# Side-chain swaps in a nanobody against ribosomal protein uL18

The target is large ribosomal subunit protein uL18 from Verrucomicrobiota.

Target sequence: MKLSKKKELSQKRRWRIRKKVNGTGDRPRVCVRFTNKNIHAQCIDDEKSHTLLGIATTHSDYKDILPNVGGAEKFGSAFGSKIKGAGVSSIVFDRAGRKYHGCVKAFADALRKEGLQF

Starting nanobody, numbered sequentially along the chain: DVQLQESGGGLVQAGGSLRLSCAASGSIDDAIVVGWWRQAPGKEREFVARIGPGGVIYLADSVKGRFTISIDSAENTLALQMNRLKPEDTAVYYCFAIDDRLYWGQGTQVTVSS

Every structure and effect reported here comes from computational prediction of the interface, and none is measured.

## 1. Ile98→Met

For Ile98→Met, the predicted effect on binding is strongly unfavorable compared with the starting design. Ile98, in the binder's CDR3, rests against Lys82 and Ala86 of a target helix. Methionine keeps both contacts and also reaches target Leu53 and Gly85, so lost contacts do not explain the result. Its flexible chain may fit less well than the compact, β-branched isoleucine.

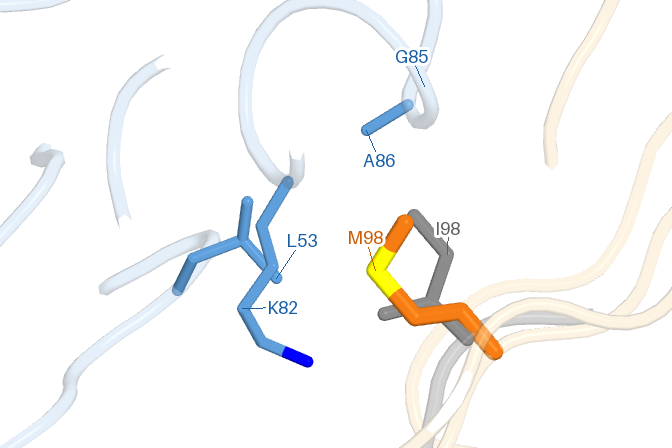
Ile98→Met beside target Leu53, Lys82, Gly85 and Ala86, with the old side chain gray, the new one orange and the target's residues blue. Only one of the repeated predictions is pictured each time, with dashes for its possible hydrogen bonds; the description keeps to bonds found in a majority of the models.

## 2. Ile98→Leu/Leu102→Val

When introduced into the starting design, Ile98→Leu/Leu102→Val is predicted to impair binding severely. Both CDR3 residues originally face the same target helix, Ile98 at Lys82 and Ala86, and Leu102 at Gly85. The mutant cannot be placed reliably on the target. Although both swaps preserve hydrophobic character, one moves a branch point and the other shortens a side chain, and either could disturb the fit.

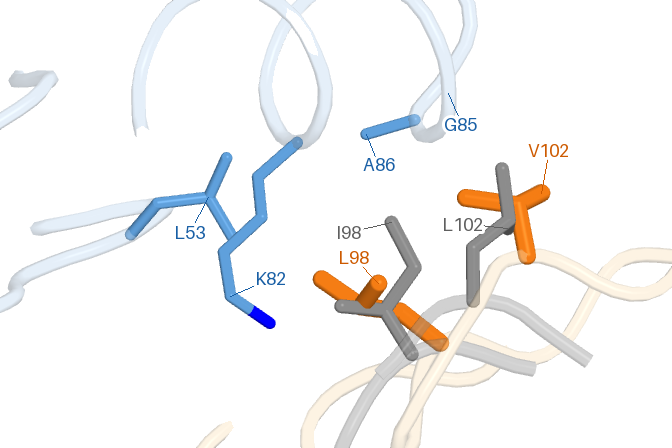
Ile98→Leu/Leu102→Val with target Leu53, Lys82, Gly85 and Ala86.

## 3. Pro53→Phe/Tyr58→Leu

With Pro53→Phe/Tyr58→Leu, the binder's predicted affinity falls sharply. In the starting CDR2, Pro53 lies against target Leu52 and Tyr58 against target Gly25. No dependable binding arrangement emerges for the mutant. Added bulk at position 53 and loss of the ring at position 58 are both possible causes.

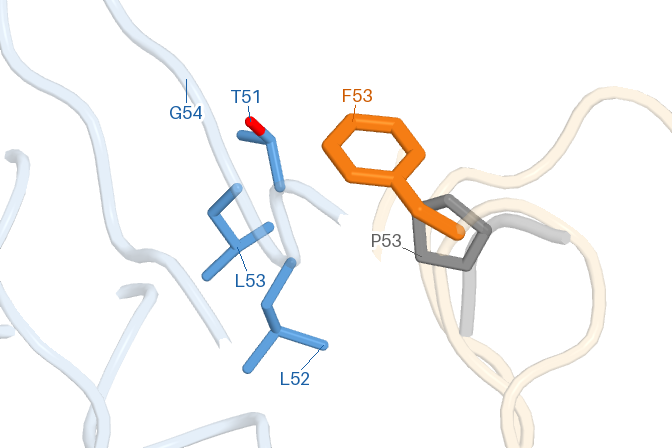
Pro53→Phe, laid onto the earlier design's pose, with target Thr51, Leu52, Leu53 and Gly54.

## 4. Pro53→Ser/Val56→Ile

The Pro53→Ser/Val56→Ile mutant is expected to engage the target about as strongly as the starting design does. Serine gives up proline's contact with target Leu52 and only grazes His50 and Thr51. Also in CDR2, isoleucine meets target Lys48 and His50 just as valine does. The proline therefore appears dispensable, but the starting design remains the best design so far.

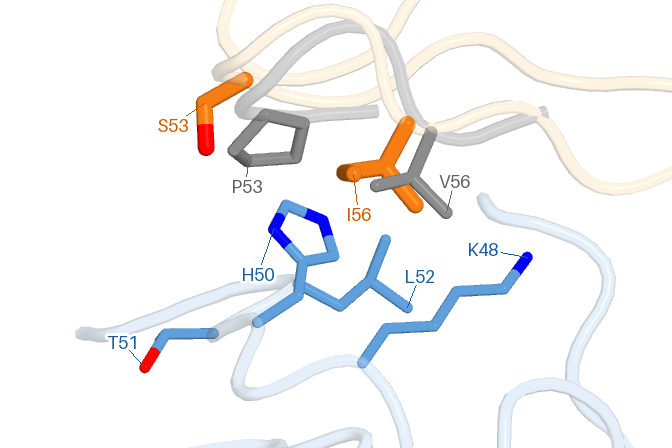
Pro53→Ser/Val56→Ile with target Lys48, His50, Thr51 and Leu52.

## 5. Ile98→Gln/Asp100→Trp

Relative to the best design so far, Ile98→Gln/Asp100→Trp strongly disfavors complex formation in the prediction. Before the swaps, Ile98 contacts target Lys82 and Ala86, while the binder's Asp100 lies near the like-charged target Asp61. The mutant removes that charge pairing, yet its placement on the target is uncertain. A polar amide at a hydrophobic contact or the bulk of tryptophan could be responsible.

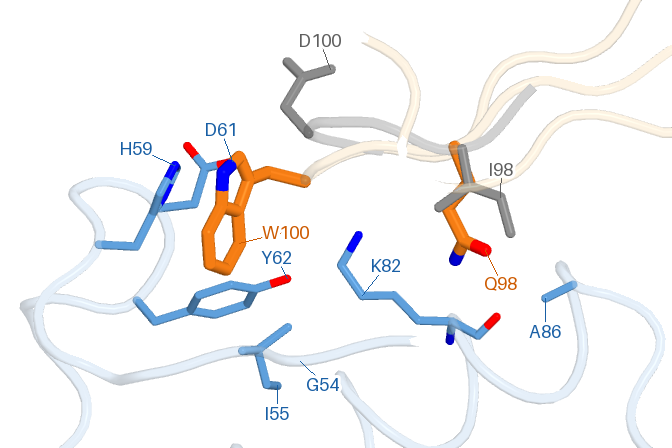
Ile98→Gln/Asp100→Trp with target Ile55, His59, Asp61, Tyr62, Lys82 and Ala86.

## 6. Asp100→Tyr

For Asp100→Tyr, the computed effect on binding is favorable, and this mutant becomes the best design so far. The negative charge beside target Asp61 gives way to a ring that nestles against target Ile55, His59 and Tyr62. The backbone at position 100 also forms hydrogen bonds with target Tyr62 and Lys82.

Elsewhere, the binder's Arg101 gains a salt bridge to target Asp61 and Val33 meets target Leu52, while Tyr58 and Leu102 lose their contacts with target Gly25 and Gly85, respectively. Relief of repulsion and new aromatic packing probably both contribute.

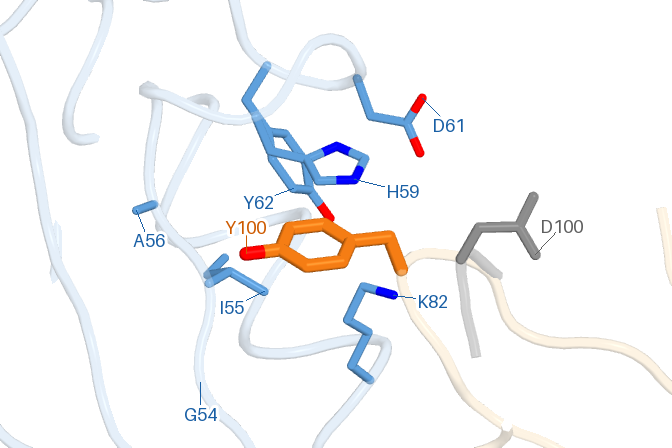
Asp100→Tyr with target Ile55, Ala56, His59, Asp61, Tyr62 and Lys82.

## 7. Ile32→Gln/Val56→Ile

When introduced into the Tyr100 design, Ile32→Gln/Val56→Ile is predicted to improve binding, and both swaps are carried forward. In CDR1, Ile32 only brushes target Leu52 and Leu53, whereas glutamine lies against Leu53 and hydrogen bonds to the backbone of target Gly54. An amide is well suited to pairing with the backbone of a strand.

Ile56 retains valine's contacts with target Lys48 and His50, and the binder's Phe96 gains one with target Gly85. The new hydrogen bond is a plausible source of the gain, although neither swap is tested alone.

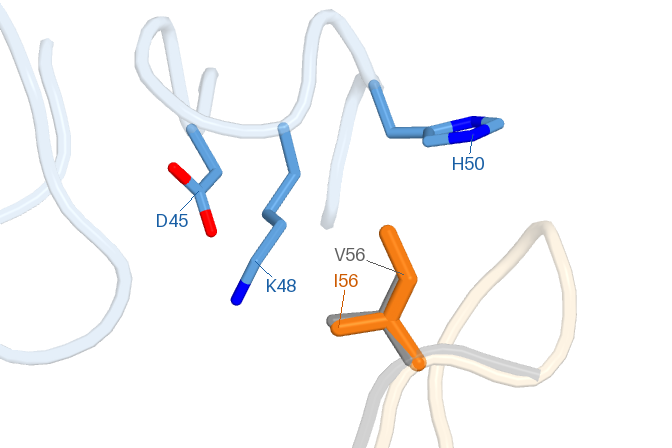
Val56→Ile with target Asp45, Lys48 and His50.

## 8. Phe96→His

With Phe96→His, the binder's predicted affinity falls below that of the best design so far. Phe96, in CDR3, covers Gly85 and Ala86 of the target helix. Histidine stays against Gly85 and hydrogen bonds to its backbone, but loses Ala86. New contacts from the binder's Arg50 to target Ala86 and from Leu102 to target Lys82 do not compensate. This patch seems to prefer a nonpolar ring to an extra hydrogen bond.

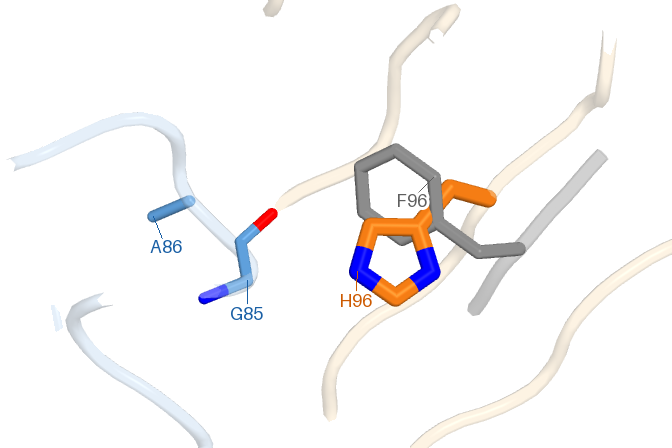
Phe96→His with target Gly85 and Ala86.

## 9. Gly54→Arg/Ile98→Leu

The Gly54→Arg/Ile98→Leu mutant is expected to engage the target less strongly than the best design so far. In CDR2, Gly54 hardly reaches target His50, whereas arginine lies against it and hydrogen bonds to the backbone of target Ser49. The binder's Tyr100 also gains a hydrogen bond to the backbone of target Ala56.

By this stage, Ile98 contacts target Leu53, Lys82, Gly85 and Ala86. Leucine keeps all but Gly85, which the binder's Phe96 loses too. Looser packing on the helix may outweigh the added polar contacts.

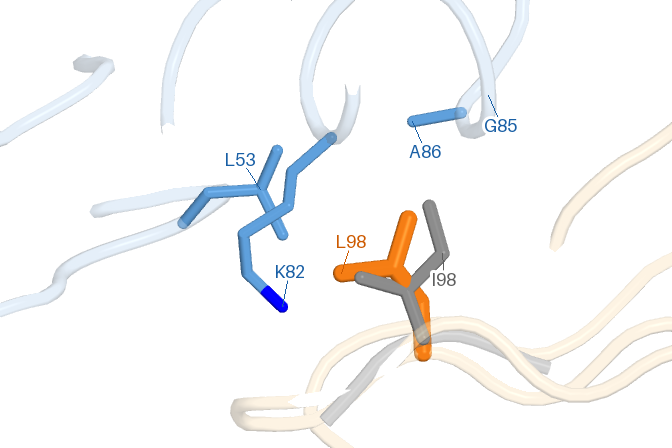
Ile98→Leu with target Leu53, Lys82, Gly85 and Ala86.

## 10. Phe96→Leu/Tyr100→Phe

Relative to the best design so far, Phe96→Leu/Tyr100→Phe seems to disfavor formation of the modelled complex. Leu96 keeps target Gly85 but, like histidine, loses Ala86. Phe100 preserves the packing against target Ile55, His59 and Tyr62 and the backbone hydrogen bond to Tyr62, while the one to Lys82 disappears. Either loss could matter, so the result does not establish that tyrosine's hydroxyl is required.

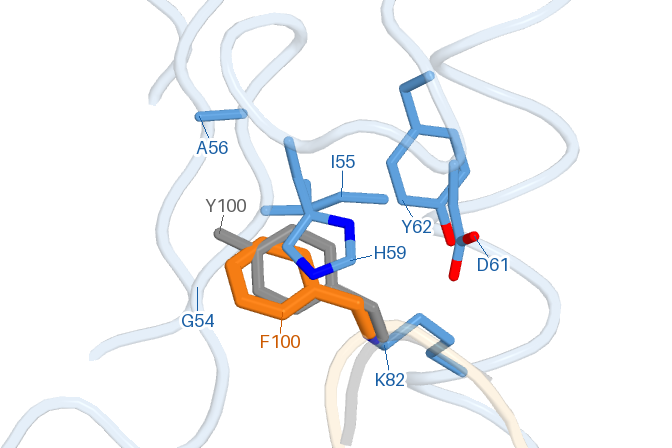
Tyr100→Phe with target Ile55, Ala56, His59, Tyr62 and Lys82.

## 11. Ile98→Leu

For Ile98→Leu alone, the predicted effect on binding is unfavorable. Leucine again contacts target Leu53, Lys82 and Ala86 and misses Gly85. The two side chains are isomers, which points to shape as the cause. This swap could by itself account for the decline of mutant 9, leaving the effect of Gly54→Arg unresolved.

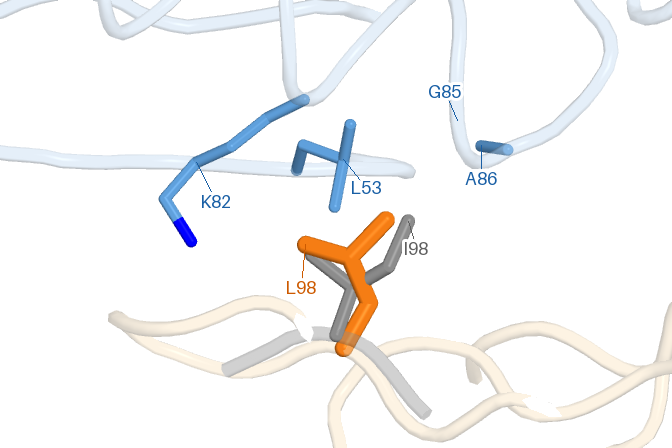
Ile98→Leu with target Leu53, Lys82, Gly85 and Ala86.

## 12. Pro53→Gly/Tyr100→His

When introduced into the best design so far, Pro53→Gly/Tyr100→His has little effect on predicted binding and is not kept. Gly53 loses the contact with target Leu52 and only skims His50 and Thr51. His100 gives up packing against target Ile55 and Tyr62, but stays against His59, adds a hydrogen bond to it and retains both backbone hydrogen bonds. A smaller, polar ring may be tolerated here, unless the two swaps offset each other.

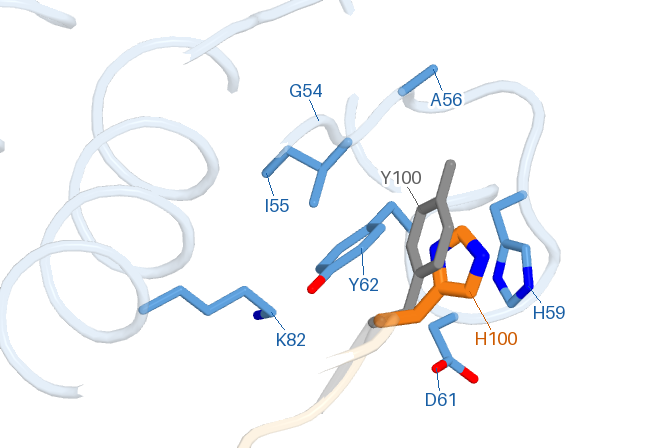
Tyr100→His with target Ile55, His59, Asp61, Tyr62 and Lys82.

## 13. Arg50→Phe

With Arg50→Phe, the binder's computed affinity falls steeply. Arg50, in CDR2, hydrogen bonds to the backbones of target Gly25 and Ala86 while lying against Leu52, thereby linking a loop, a helix and a strand. Phenylalanine cannot make those side-chain hydrogen bonds, and the mutant has no reliable position on the target. The arginine probably serves as an anchor.

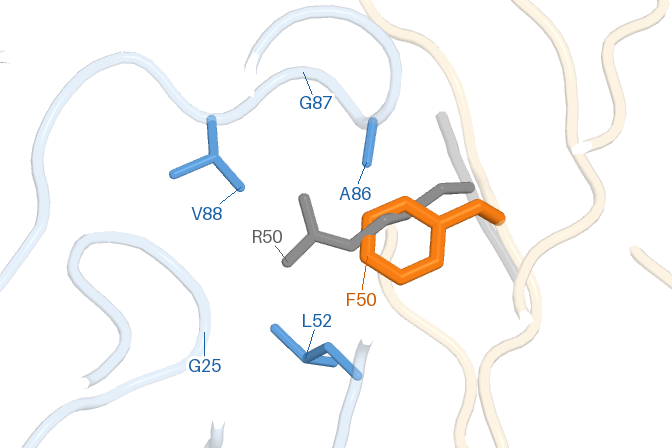
Arg50→Phe with target Gly25, Leu52, Ala86, Gly87 and Val88.

## 14. Phe96→Glu

The Phe96→Glu mutant is expected to engage the target far less strongly than the best design so far. The ring covering target Gly85 and Ala86 is replaced by a carboxylate, and no trustworthy complex is obtained. Burying a charge against these small, uncharged residues is likely to be costly, consistent with the milder penalty for histidine.

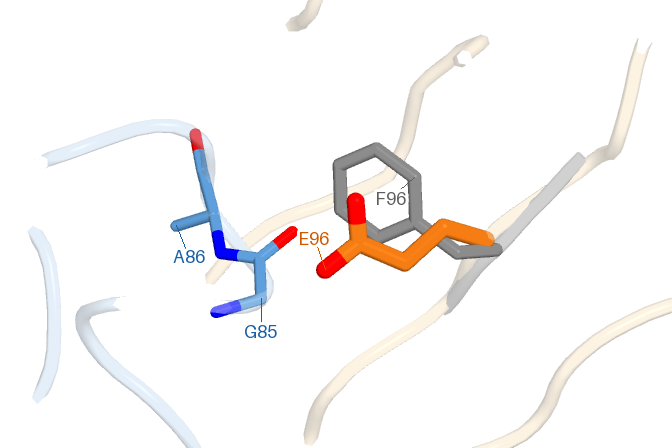
Phe96→Glu, laid onto the earlier design's pose, with target Gly85 and Ala86.

## 15. Gly52→Ala

Relative to the best design so far, Gly52→Ala leaves predicted complex formation essentially unaffected and is not carried forward. This CDR2 glycine makes only marginal contact with target Leu52, and alanine makes similarly faint contact with target His50 and Leu52. There appears to be room for a methyl group, but it adds little.

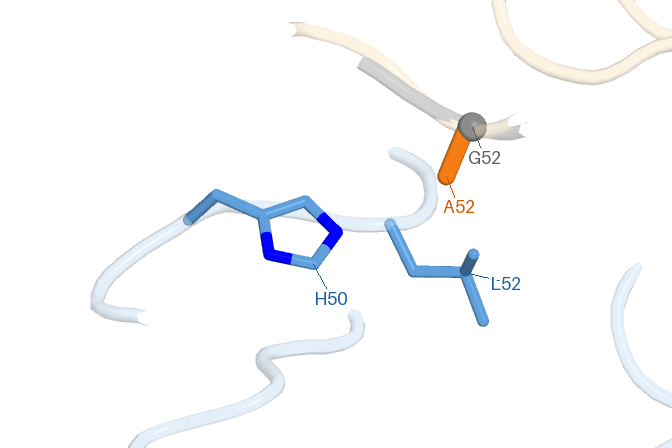
Gly52→Ala with target His50 and Leu52.

## 16. Ile98→Phe

For Ile98→Phe, the predicted effect on binding is strongly unfavorable. Isoleucine sits between Leu53 on a target strand and Lys82, Gly85 and Ala86 on the helix, whereas the mutant cannot be positioned with any certainty. The ring is probably too large for this space. Together with methionine and leucine, it suggests that hydrophobicity alone is insufficient here.

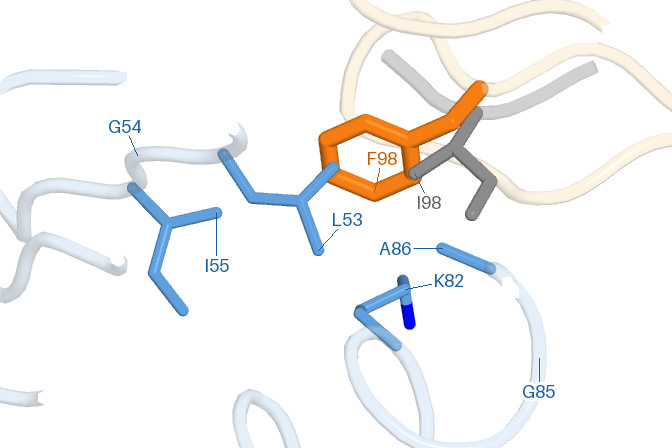
Ile98→Phe with target Leu53, Ile55, Lys82, Gly85 and Ala86.

## 17. Gly52→Leu/Tyr100→Arg

When introduced into the best design so far, Gly52→Leu/Tyr100→Arg is predicted to impair binding. The binder's new leucine makes fuller contact with target His50 and Leu52, but its neighbor Pro53 loses target Leu52, and Phe96 loses target Gly85.

Arg100 forms a salt bridge with target Asp61 and keeps the backbone hydrogen bond to Tyr62. It forfeits the one to Lys82, along with the packing against Ile55, His59 and Tyr62. Charge pairing may be a poor substitute for the ring, although crowding in CDR2 could also contribute.

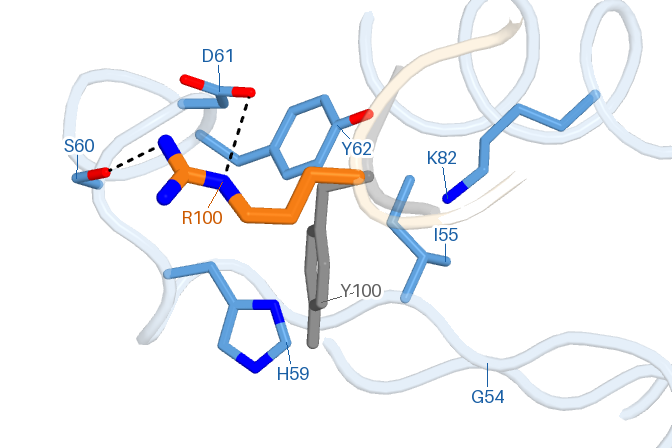
Tyr100→Arg with target Ile55, His59, Asp61, Tyr62 and Lys82.

## 18. Gly52→Ser/Pro53→Gly

With Gly52→Ser/Pro53→Gly, the binder's predicted affinity rises, and both swaps are kept. Where Gly52 makes almost no contact, serine lies against target His50 and hydrogen bonds to it. Gly53 trades proline's contact with target Leu52 for a backbone hydrogen bond to the same histidine. The binder's Tyr100 also gains a hydrogen bond to the backbone of target Ala56.

Replacing proline frees a backbone NH and adds flexibility, which may help the loop settle around His50. Gly53 lacks this bond in mutant 12, suggesting that the two swaps cooperate, though neither is isolated.

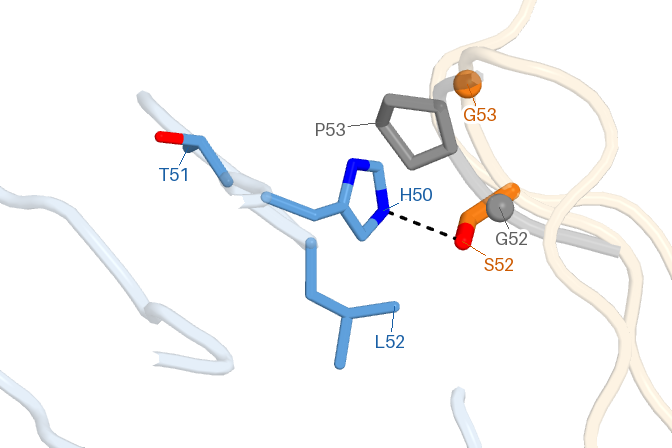
Gly52→Ser/Pro53→Gly with target His50, Thr51 and Leu52.

## The overall best design

Mutant 18 is the best design overall. It carries Ile32→Gln/Gly52→Ser/Pro53→Gly/Val56→Ile/Asp100→Tyr, has a confidently modelled interface and is predicted to bind far better than the starting nanobody.

Final sequence: DVQLQESGGGLVQAGGSLRLSCAASGSIDDAQVVGWWRQAPGKEREFVARISGGGIIYLADSVKGRFTISIDSAENTLALQMNRLKPEDTAVYYCFAIDYRLYWGQGTQVTVSS

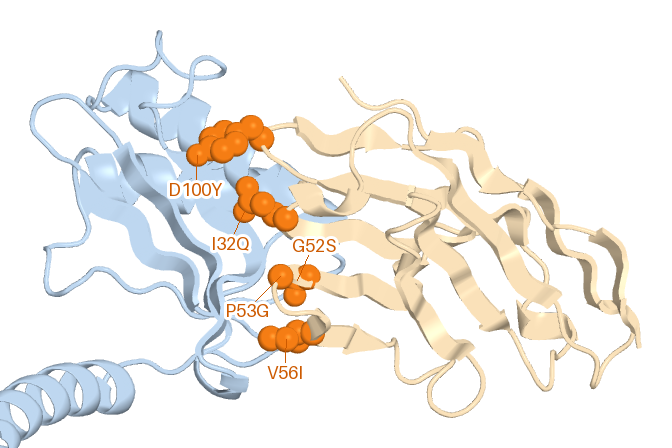
The whole final complex, with the target pale blue, the binder pale orange and the side chains that differ from the start shown as orange spheres.

## What the predictions favor against this target

Around the end of the target helix, the predictions favor closely fitted nonpolar side chains: the binder's Ile98 between target Leu53 and the helix, and Phe96 over target Ala86. They also favor keeping Arg50, which bridges the backbones of target Gly25 and Ala86. Framework Trp37 and Phe47 cover the target from Gly85 to Gly87, although neither is varied.

At binder position 100, the predictions favor a ring, with tyrosine the best supported, against target Ile55, His59 and Tyr62. This leaves the binder's Arg101 to pair with target Asp61. Along the target strand, they favor hydrogen-bonding partners: Gln32 for the backbone of target Gly54, and the small Ser52 and Gly53 for target His50. The binder's Val33, Ile56 and Tyr58 add further contacts, the last through a hydrogen bond to target Asp26.

The predictions argue against aspartate at binder position 100, polar or charged residues at 96 and loss of the hydrogen-bonding arginine at 50. They also disfavor every replacement tried for Ile98, including its isomer leucine.